The target was the tail assembly chaperone from Dexdertvirus.

Target sequence: MTVPYLPTTPLPELLTLVDQNTAAHVAWFYRPSLGYRPGSFIEKLIGAIANADLTNRAKLSLAFPEYVAAVTAAADYNGGLEELALIARGERR

Starting minibinder sequence: SSDAERERRKALKAFAYRLLKQQIRRLIREGKEEGDVEGYAGEIISLGGQAVIAAADLAELLDPEEREALREALRELMEEIEDFLQ

This is the structural model for those sequences.
Amino acid sequence: MTVPYLPTTPLPELLTLVDQNTAAHVAWFYRPSLGYRPGSFIEKLIGAIANADLTNRAKLSLAFPEYVAAVTAAADYNGGLEELALIARGERR
Amino acid sequence: SSDAERERRKALKAFAYRLLKQQIRRLIREGKEEGDVEGYAGEIISLGGQAVIAAADLAELLDPEEREALREALRELMEEIEDFLQ
Repeated sequence: MTVPYLPTTPLPELLTLVDQNTAAHVAWFYRPSLGYRPGSFIEKLIGAIANADLTNRAKLSLAFPEYVAAVTAAADYNGGLEELALIARGERR
Repeated sequence: SSDAERERRKALKAFAYRLLKQQIRRLIREGKEEGDVEGYAGEIISLGGQAVIAAADLAELLDPEEREALREALRELMEEIEDFLQ
């Protein structure tokens, strides 16, 4: 992973885009104890987003903006994964 | 509720539009810095088409004044692409 393509978006603002279910799926992907496993398609989608370059991640946001937002929070922000775990447990927003 | 859900949907569509626009502008900047229009043209054109789709999706959730502002912003972005591809 390289320079975050969202350096101007504060983490709290980014997190408002992520519902509880999405947070749980992405948190699980990075650390299984923090969430719950999605179905096979969503698991593969999260993997694709996580491995995408900035262009492909932007393209994927057209169809799956909530998953792109969640992966961005987890991968590119200090504390992002922990915040997703809170959302997943209903302890945030 | 349904108001909160509608606002989230609008915010998600706006997020997608902004990501596409930001990446287009990043690639235009890189192309200019490298003096390489041909190397960046295909990717920028492809993202431009995606930005139009994202804007159309977002517009469905906007009032007339917001929609006009979005249309103006999109026209500006398309002009930036056209100028770069010149």

Every structure and outcome described here was computed from models of the binding interface, and none was measured.

The first trial, Q50L in the binder's second helix, was predicted to improve binding. The glutamine had only grazed target K59 and L62, whereas the leucine rested against both, although binder I53 lost its contact with L62. A leucine and the hydrocarbon stem of a lysine offer a greasy surface, which probably suited a nonpolar side chain better than an amide. This variant became the parent, the design against which the next mutations were judged.

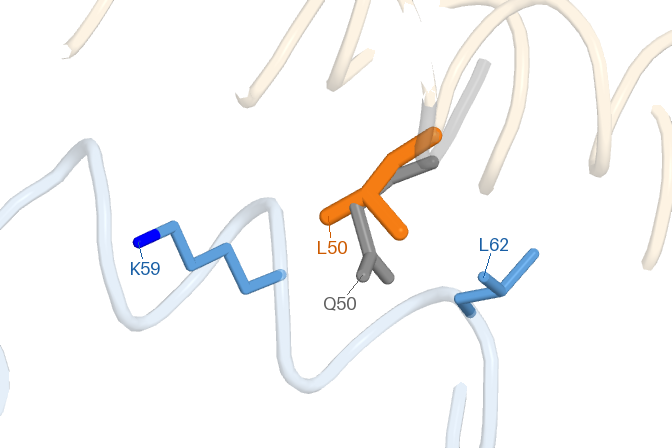
Q50L is shown beside target K59 and L62, with the old side chain in gray, the new one in orange and target residues in blue. Each close-up shows one of several predicted models, with close polar atoms joined by dashes; the text counts only contacts that most of the models share.

The second trial paired R26E in the first helix with A54M in the second, and it ranked far worse. In the parent, binder R26 lay against target L54, and binder A54 just reached target L62. The variant could not be placed reliably on the target, leaving no new contacts to inspect. The charge reversal, the added bulk or both may have been responsible, and neither mutation was kept.

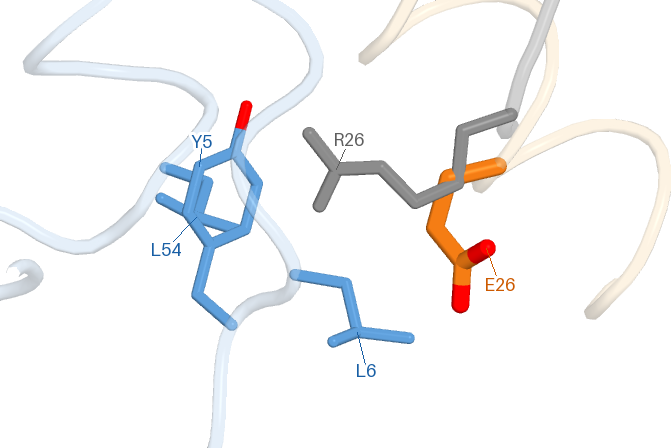
R26E is shown with target Y5, L6 and L54.

Next came Q22E and S46E, which together were expected to help. On the first helix, Q22 had only brushed target Y5, while E22 lay against target T8 and hydrogen-bonded to it. On the second, S46 had scarcely reached target K59, while the longer, negatively charged E46 formed a salt bridge with it. Binder A16 also gained contact with target L62. Either glutamate could explain the gain, and both passed into the new parent.

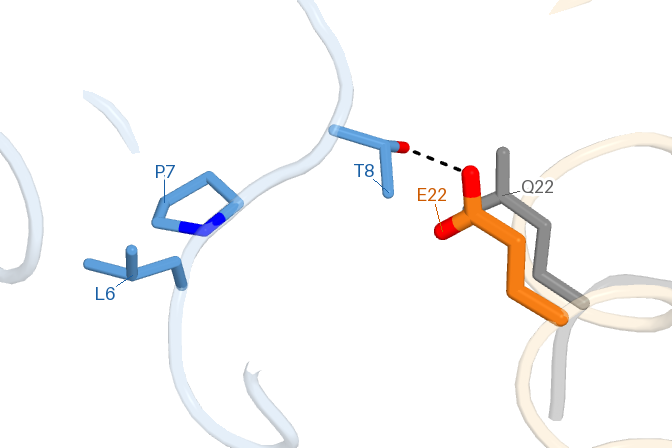
Q22E appears next to target L6, P7 and T8.

The fourth trial, L20F with D57S, ranked better. From the first helix, L20 had touched target A58 and L62, and the larger phenylalanine extended that contact to K59. Binder position 57, on the second helix, had no lasting contact before or after. Elsewhere, binder A16, Q23 and L47 stopped packing against target L62, T55 and K59, respectively. The ring's wider coverage was a tempting explanation, but this trial did not separate the mutations. Both were carried forward.

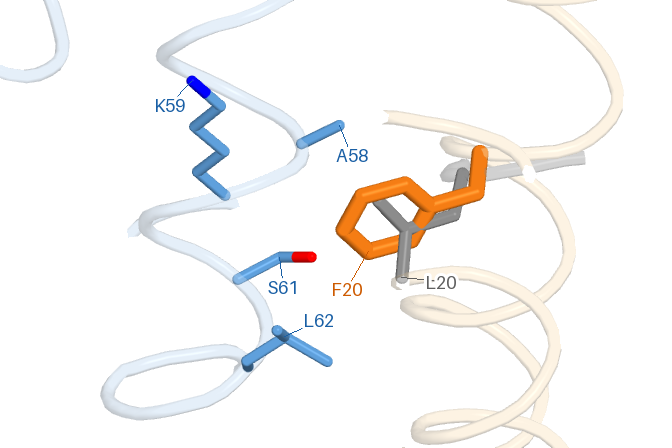
L20F is drawn with target A58, K59, S61 and L62.

F15L, on the first helix, was predicted to impair binding severely. The phenylalanine had nestled among target L14, L17, V68 and A69, a hydrophobic patch. Leucine retained L17 and A69 but no longer reached L14 or V68, and binder E22 stopped packing against target T8. Being nonpolar was apparently not enough without the ring's size and shape. The parent kept F15.

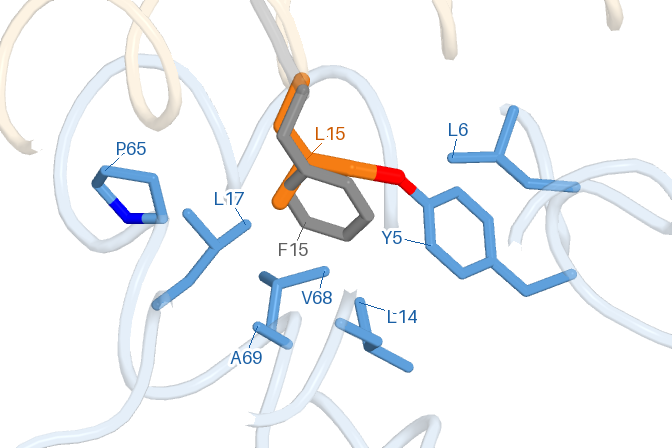
F15L is shown among target residues including L14, L17, V68 and A69.

In the sixth trial, E43N and L47T together ranked far below the parent. Both original residues reached from the second helix to target T55, with E43 adding a hydrogen bond. Neither replacement held a steady contact with the target. The shorter side chains probably could not span the gap, though the share of each in the loss remained unknown. Both were dropped.

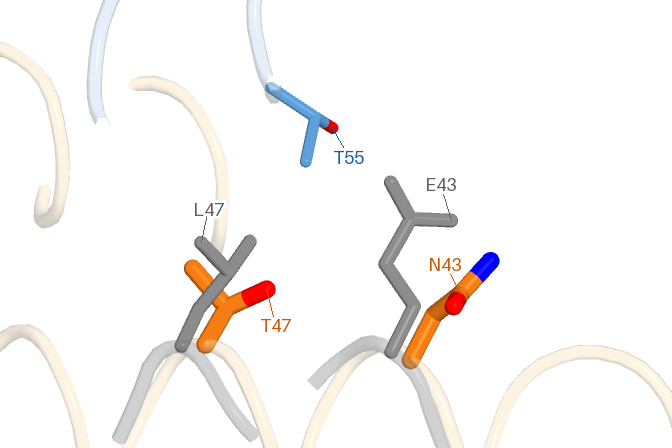
E43N and L47T are drawn with target T55.

Combining F20L with L74H left predicted binding about the same. Leucine at binder position 20 kept target A58 and L62 but gave up K59, while binder A16, Q23 and E46 gained packing against target L62, T55 and K59, respectively. Position 74, on the binder's third helix, made no steady contact either way. The neighbors may have compensated for the missing ring, which cautioned against crediting phenylalanine alone for the fourth trial. The parent was unchanged.

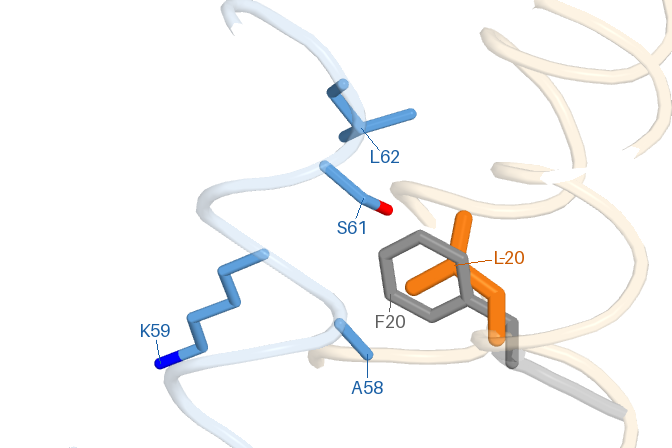
F20L appears beside target A58, K59, S61 and L62.

The eighth trial joined F20L to Q23R and was expected to hurt. Leucine again lost target K59. On the first helix, R23 preserved the glutamine's contact with target L54 and its hydrogen bond to T55, and also leaned on T55. Binder A16, L47 and L50 gained contacts, but binder E22 and R26 stopped packing against target T8 and L54. Since F20L had seemed tolerable, suspicion fell on the arginine, which may have crowded or repelled R26 a helical turn away. The pair was set aside.

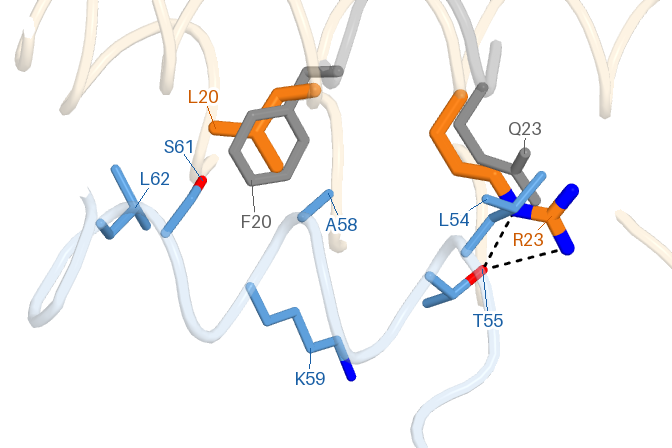
F20L and Q23R are shown with target residues including L54, T55, A58 and L62.

L12V with A16G, both on the first helix, ranked far worse and was not kept. Valine touched the same target residues as leucine had, L17, P65 and E66, whereas glycine all but lost the alanine's contact with target S61. That modest change did not fully explain so large a drop. Both replacements favor helices less than the originals, so a less stable helix may have contributed.

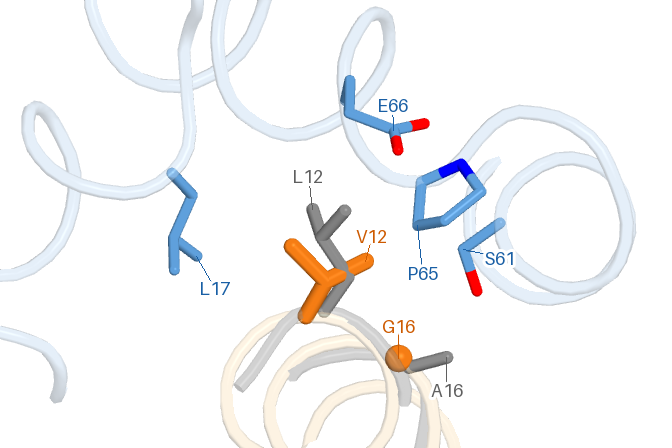
L12V and A16G are drawn with target L17, S61, P65 and E66.

The tenth trial, Q23F alone, was expected to hurt badly. The ring lay against target L54 and A58, but it could not replace the glutamine's hydrogen bond to target T55. Binder F20 also lost target K59, and binder E22 lost its hydrogen bond to target T8. Extra hydrophobic surface seemed a poor exchange for these interactions, and Q23 stayed.

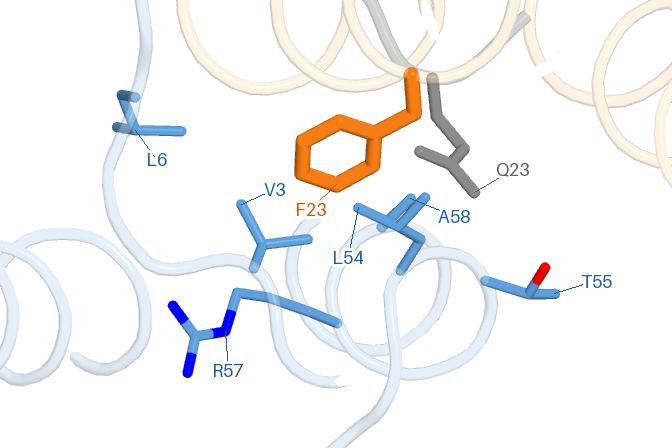
Q23F is shown among target residues including L54, T55, R57 and A58.

With D3S and F20L together, the ranking hardly moved. Binder position 3, early in the first helix, had no stable contact with either side chain. L20 this time rested only on target A58, while binder Q23 and L47 picked up packing against target T55 and K59. Leucine again looked like an adequate substitute, but the parent was retained.

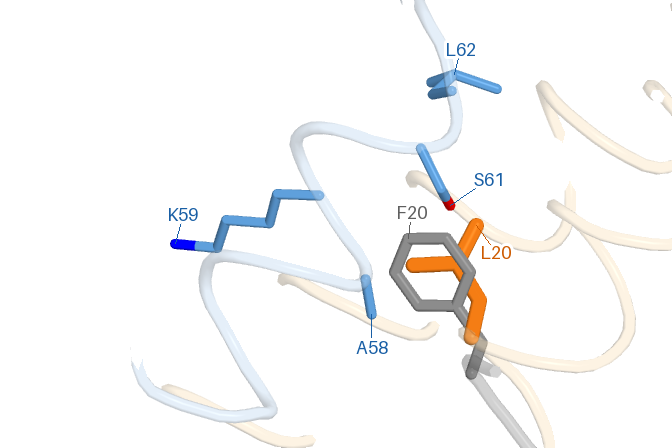
F20L is drawn alongside target A58, K59, S61 and L62.

For F20G, the prediction was a large loss of binding. Where phenylalanine had covered target A58, K59 and L62, glycine only skimmed A58. Binder E46 and L50 gained packing against target K59 and L62, evidently too little to compensate. Taken with the leucine variants, this suggested that position 20 needed a substantial hydrophobic side chain, though glycine may also have loosened the helix. The mutation was discarded.

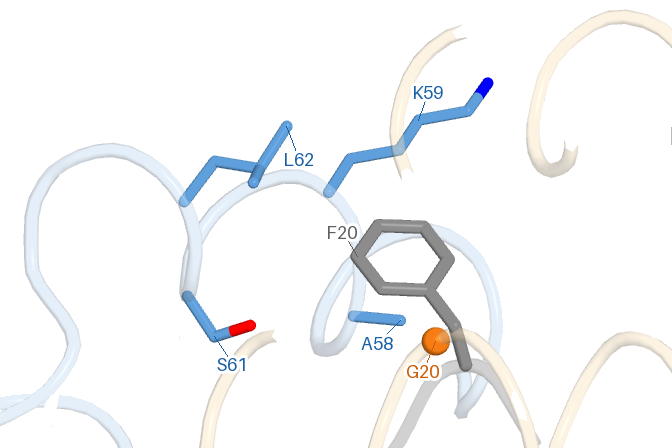
F20G appears with target A58, K59, S61 and L62.

The thirteenth trial, F20Y plus Q23L, ranked far worse. In the parent, F20 covered target A58, K59 and L62, and Q23 touched target L54 and hydrogen-bonded to T55. No trustworthy bound arrangement emerged for the variant. Leucine's side chain could not have made that hydrogen bond, and tyrosine might have buried an unpaired hydroxyl, but both explanations remained conjecture. The parent stood.

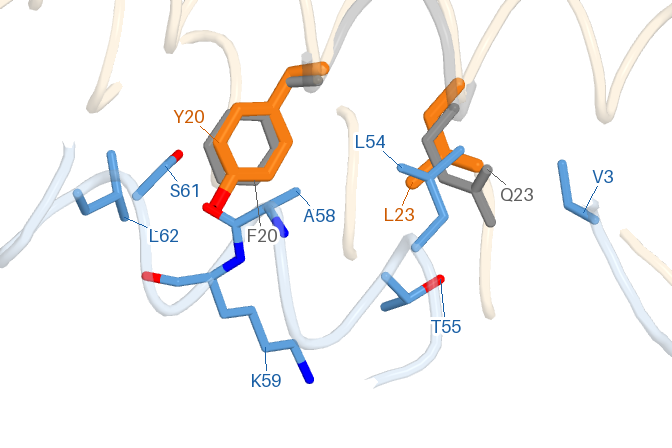
F20Y and Q23L are shown with target residues including L54, T55, A58, K59 and L62.

L19F and E43P were together predicted to impair binding sharply. L19, on the first helix, had rested on target A58, and E43, on the second, had hydrogen-bonded to target T55. Here too the binder's placement was too uncertain to interpret. Proline would remove that bond and could distort the helix, while phenylalanine might not fit where leucine had. Neither was adopted.

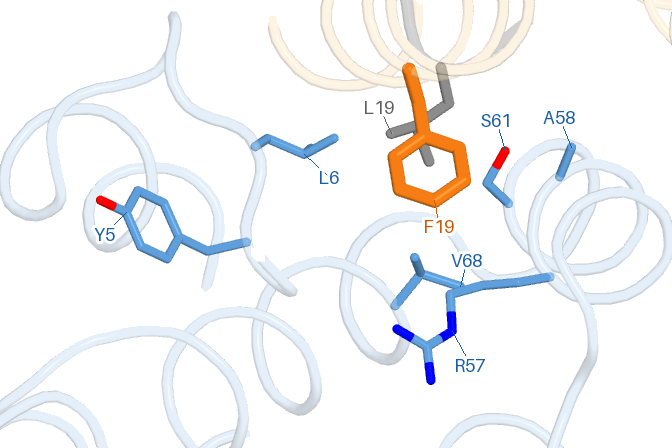
L19F is drawn among target residues including Y5, L6, A58 and S61.

R26Q ranked worse than the parent, which kept its arginine. That long side chain had lain against target L54, whereas glutamine found no steady partner, and binder E22 stopped packing against target T8. Arginine's reach probably mattered, and its charge may have helped position E22. This was consistent with the earlier variant containing R26E.

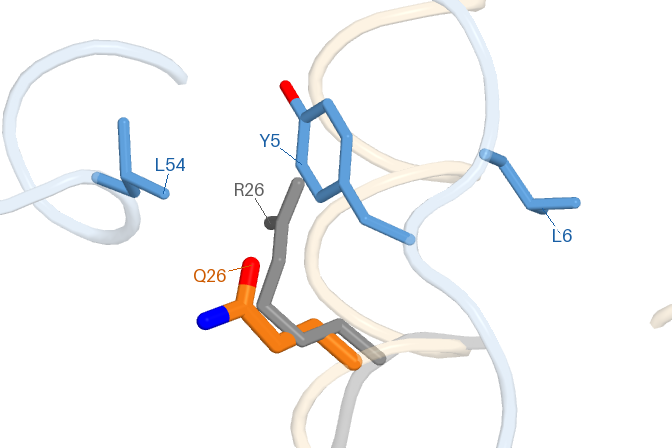
R26Q appears beside target Y5, L6 and L54.

The sixteenth trial, A54Y on the binder's second helix, was expected to hurt greatly. Alanine had been at the edge of contact with target L62, while tyrosine pressed against it, and binder Q23 gained packing against target T55. These added contacts did not explain the result. Since the variant containing A54M had also fared poorly, the position may have had little room for bulk. Alanine was retained.

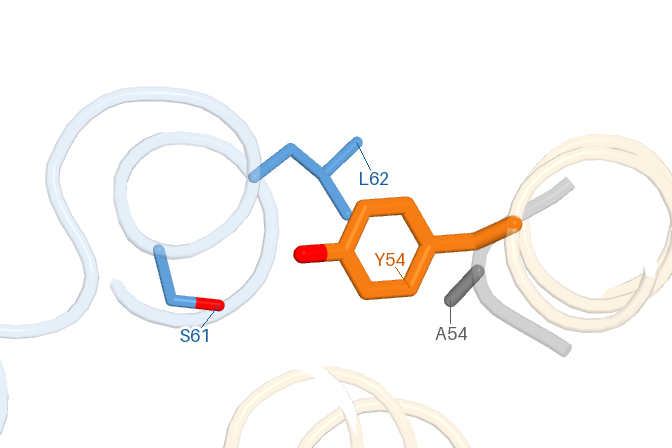
A54Y is shown with target S61 and L62.

E22D made no appreciable difference to predicted binding. In the parent, E22 hydrogen-bonded to target loop residues Y5 and T8 and also lay against T8. The shorter aspartate kept only the hydrogen bond to T8, suggesting that a carboxylate able to reach this threonine was sufficient. The parent remained in place.

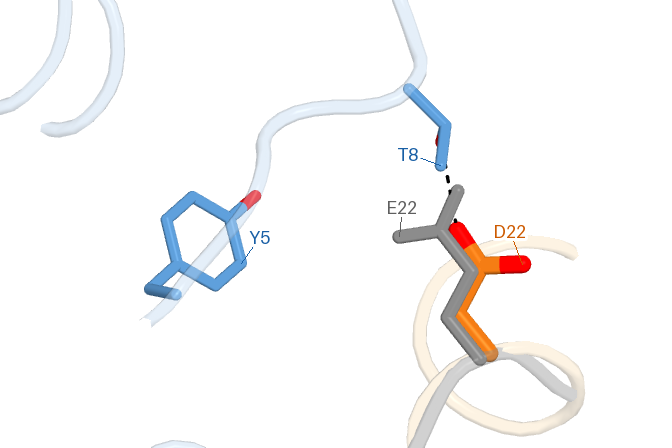
E22D is drawn with target Y5 and T8.

The best design overall was therefore the one from the fourth trial, carrying L20F, Q22E, S46E, Q50L and D57S, and it ranked far better than the start.

Final sequence: SSDAERERRKALKAFAYRLFKEQIRRLIREGKEEGDVEGYAGEIIELGGLAVIAAASLAELLDPEEREALREALRELMEEIEDFLQ

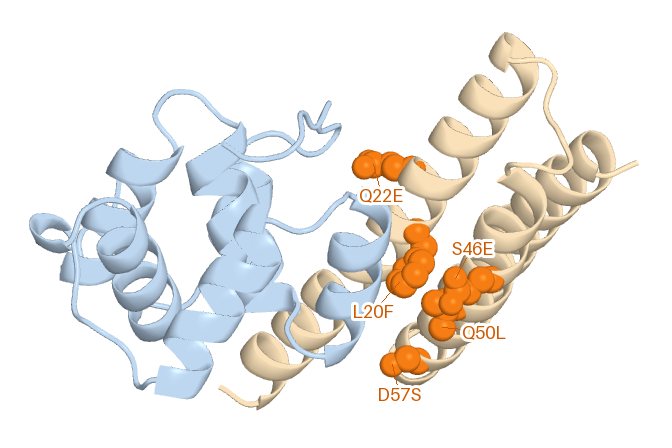
The whole final complex is shown with the target in pale blue, the binder in pale orange and the side chains that differ from the start as orange spheres.

Taken together, the predictions favored a hydrophobic face on the binder's first helix: an aromatic F15 against target L14, L17, V68 and A69, phenylalanine or leucine at position 20 over target A58, and L12, A16 and L19 alongside. Around it, they favored an acidic residue at 22 for target T8, glutamine at 23 for target T55, and arginine at 26 for target L54. In the confidently modelled final interface, binder R8 also hydrogen-bonded to the backbone of target L17, and binder R18 engaged target T9 and E13, though neither arginine was varied.

On the second helix, the preferred designs had E43 and L47 against target T55, with E46 meeting the charge of target K59 and L50 lying against that same lysine. The predictions argued against shrinking binder position 15 or 26, placing glycine at 20, replacing Q23 with a hydrophobic residue, or adding bulk at binder position 54. Less certainly, because the mutations came in pairs, they also disfavored arginine at 23, trimming 12 and 16, shortening 43 and 47, and putting proline in the second helix.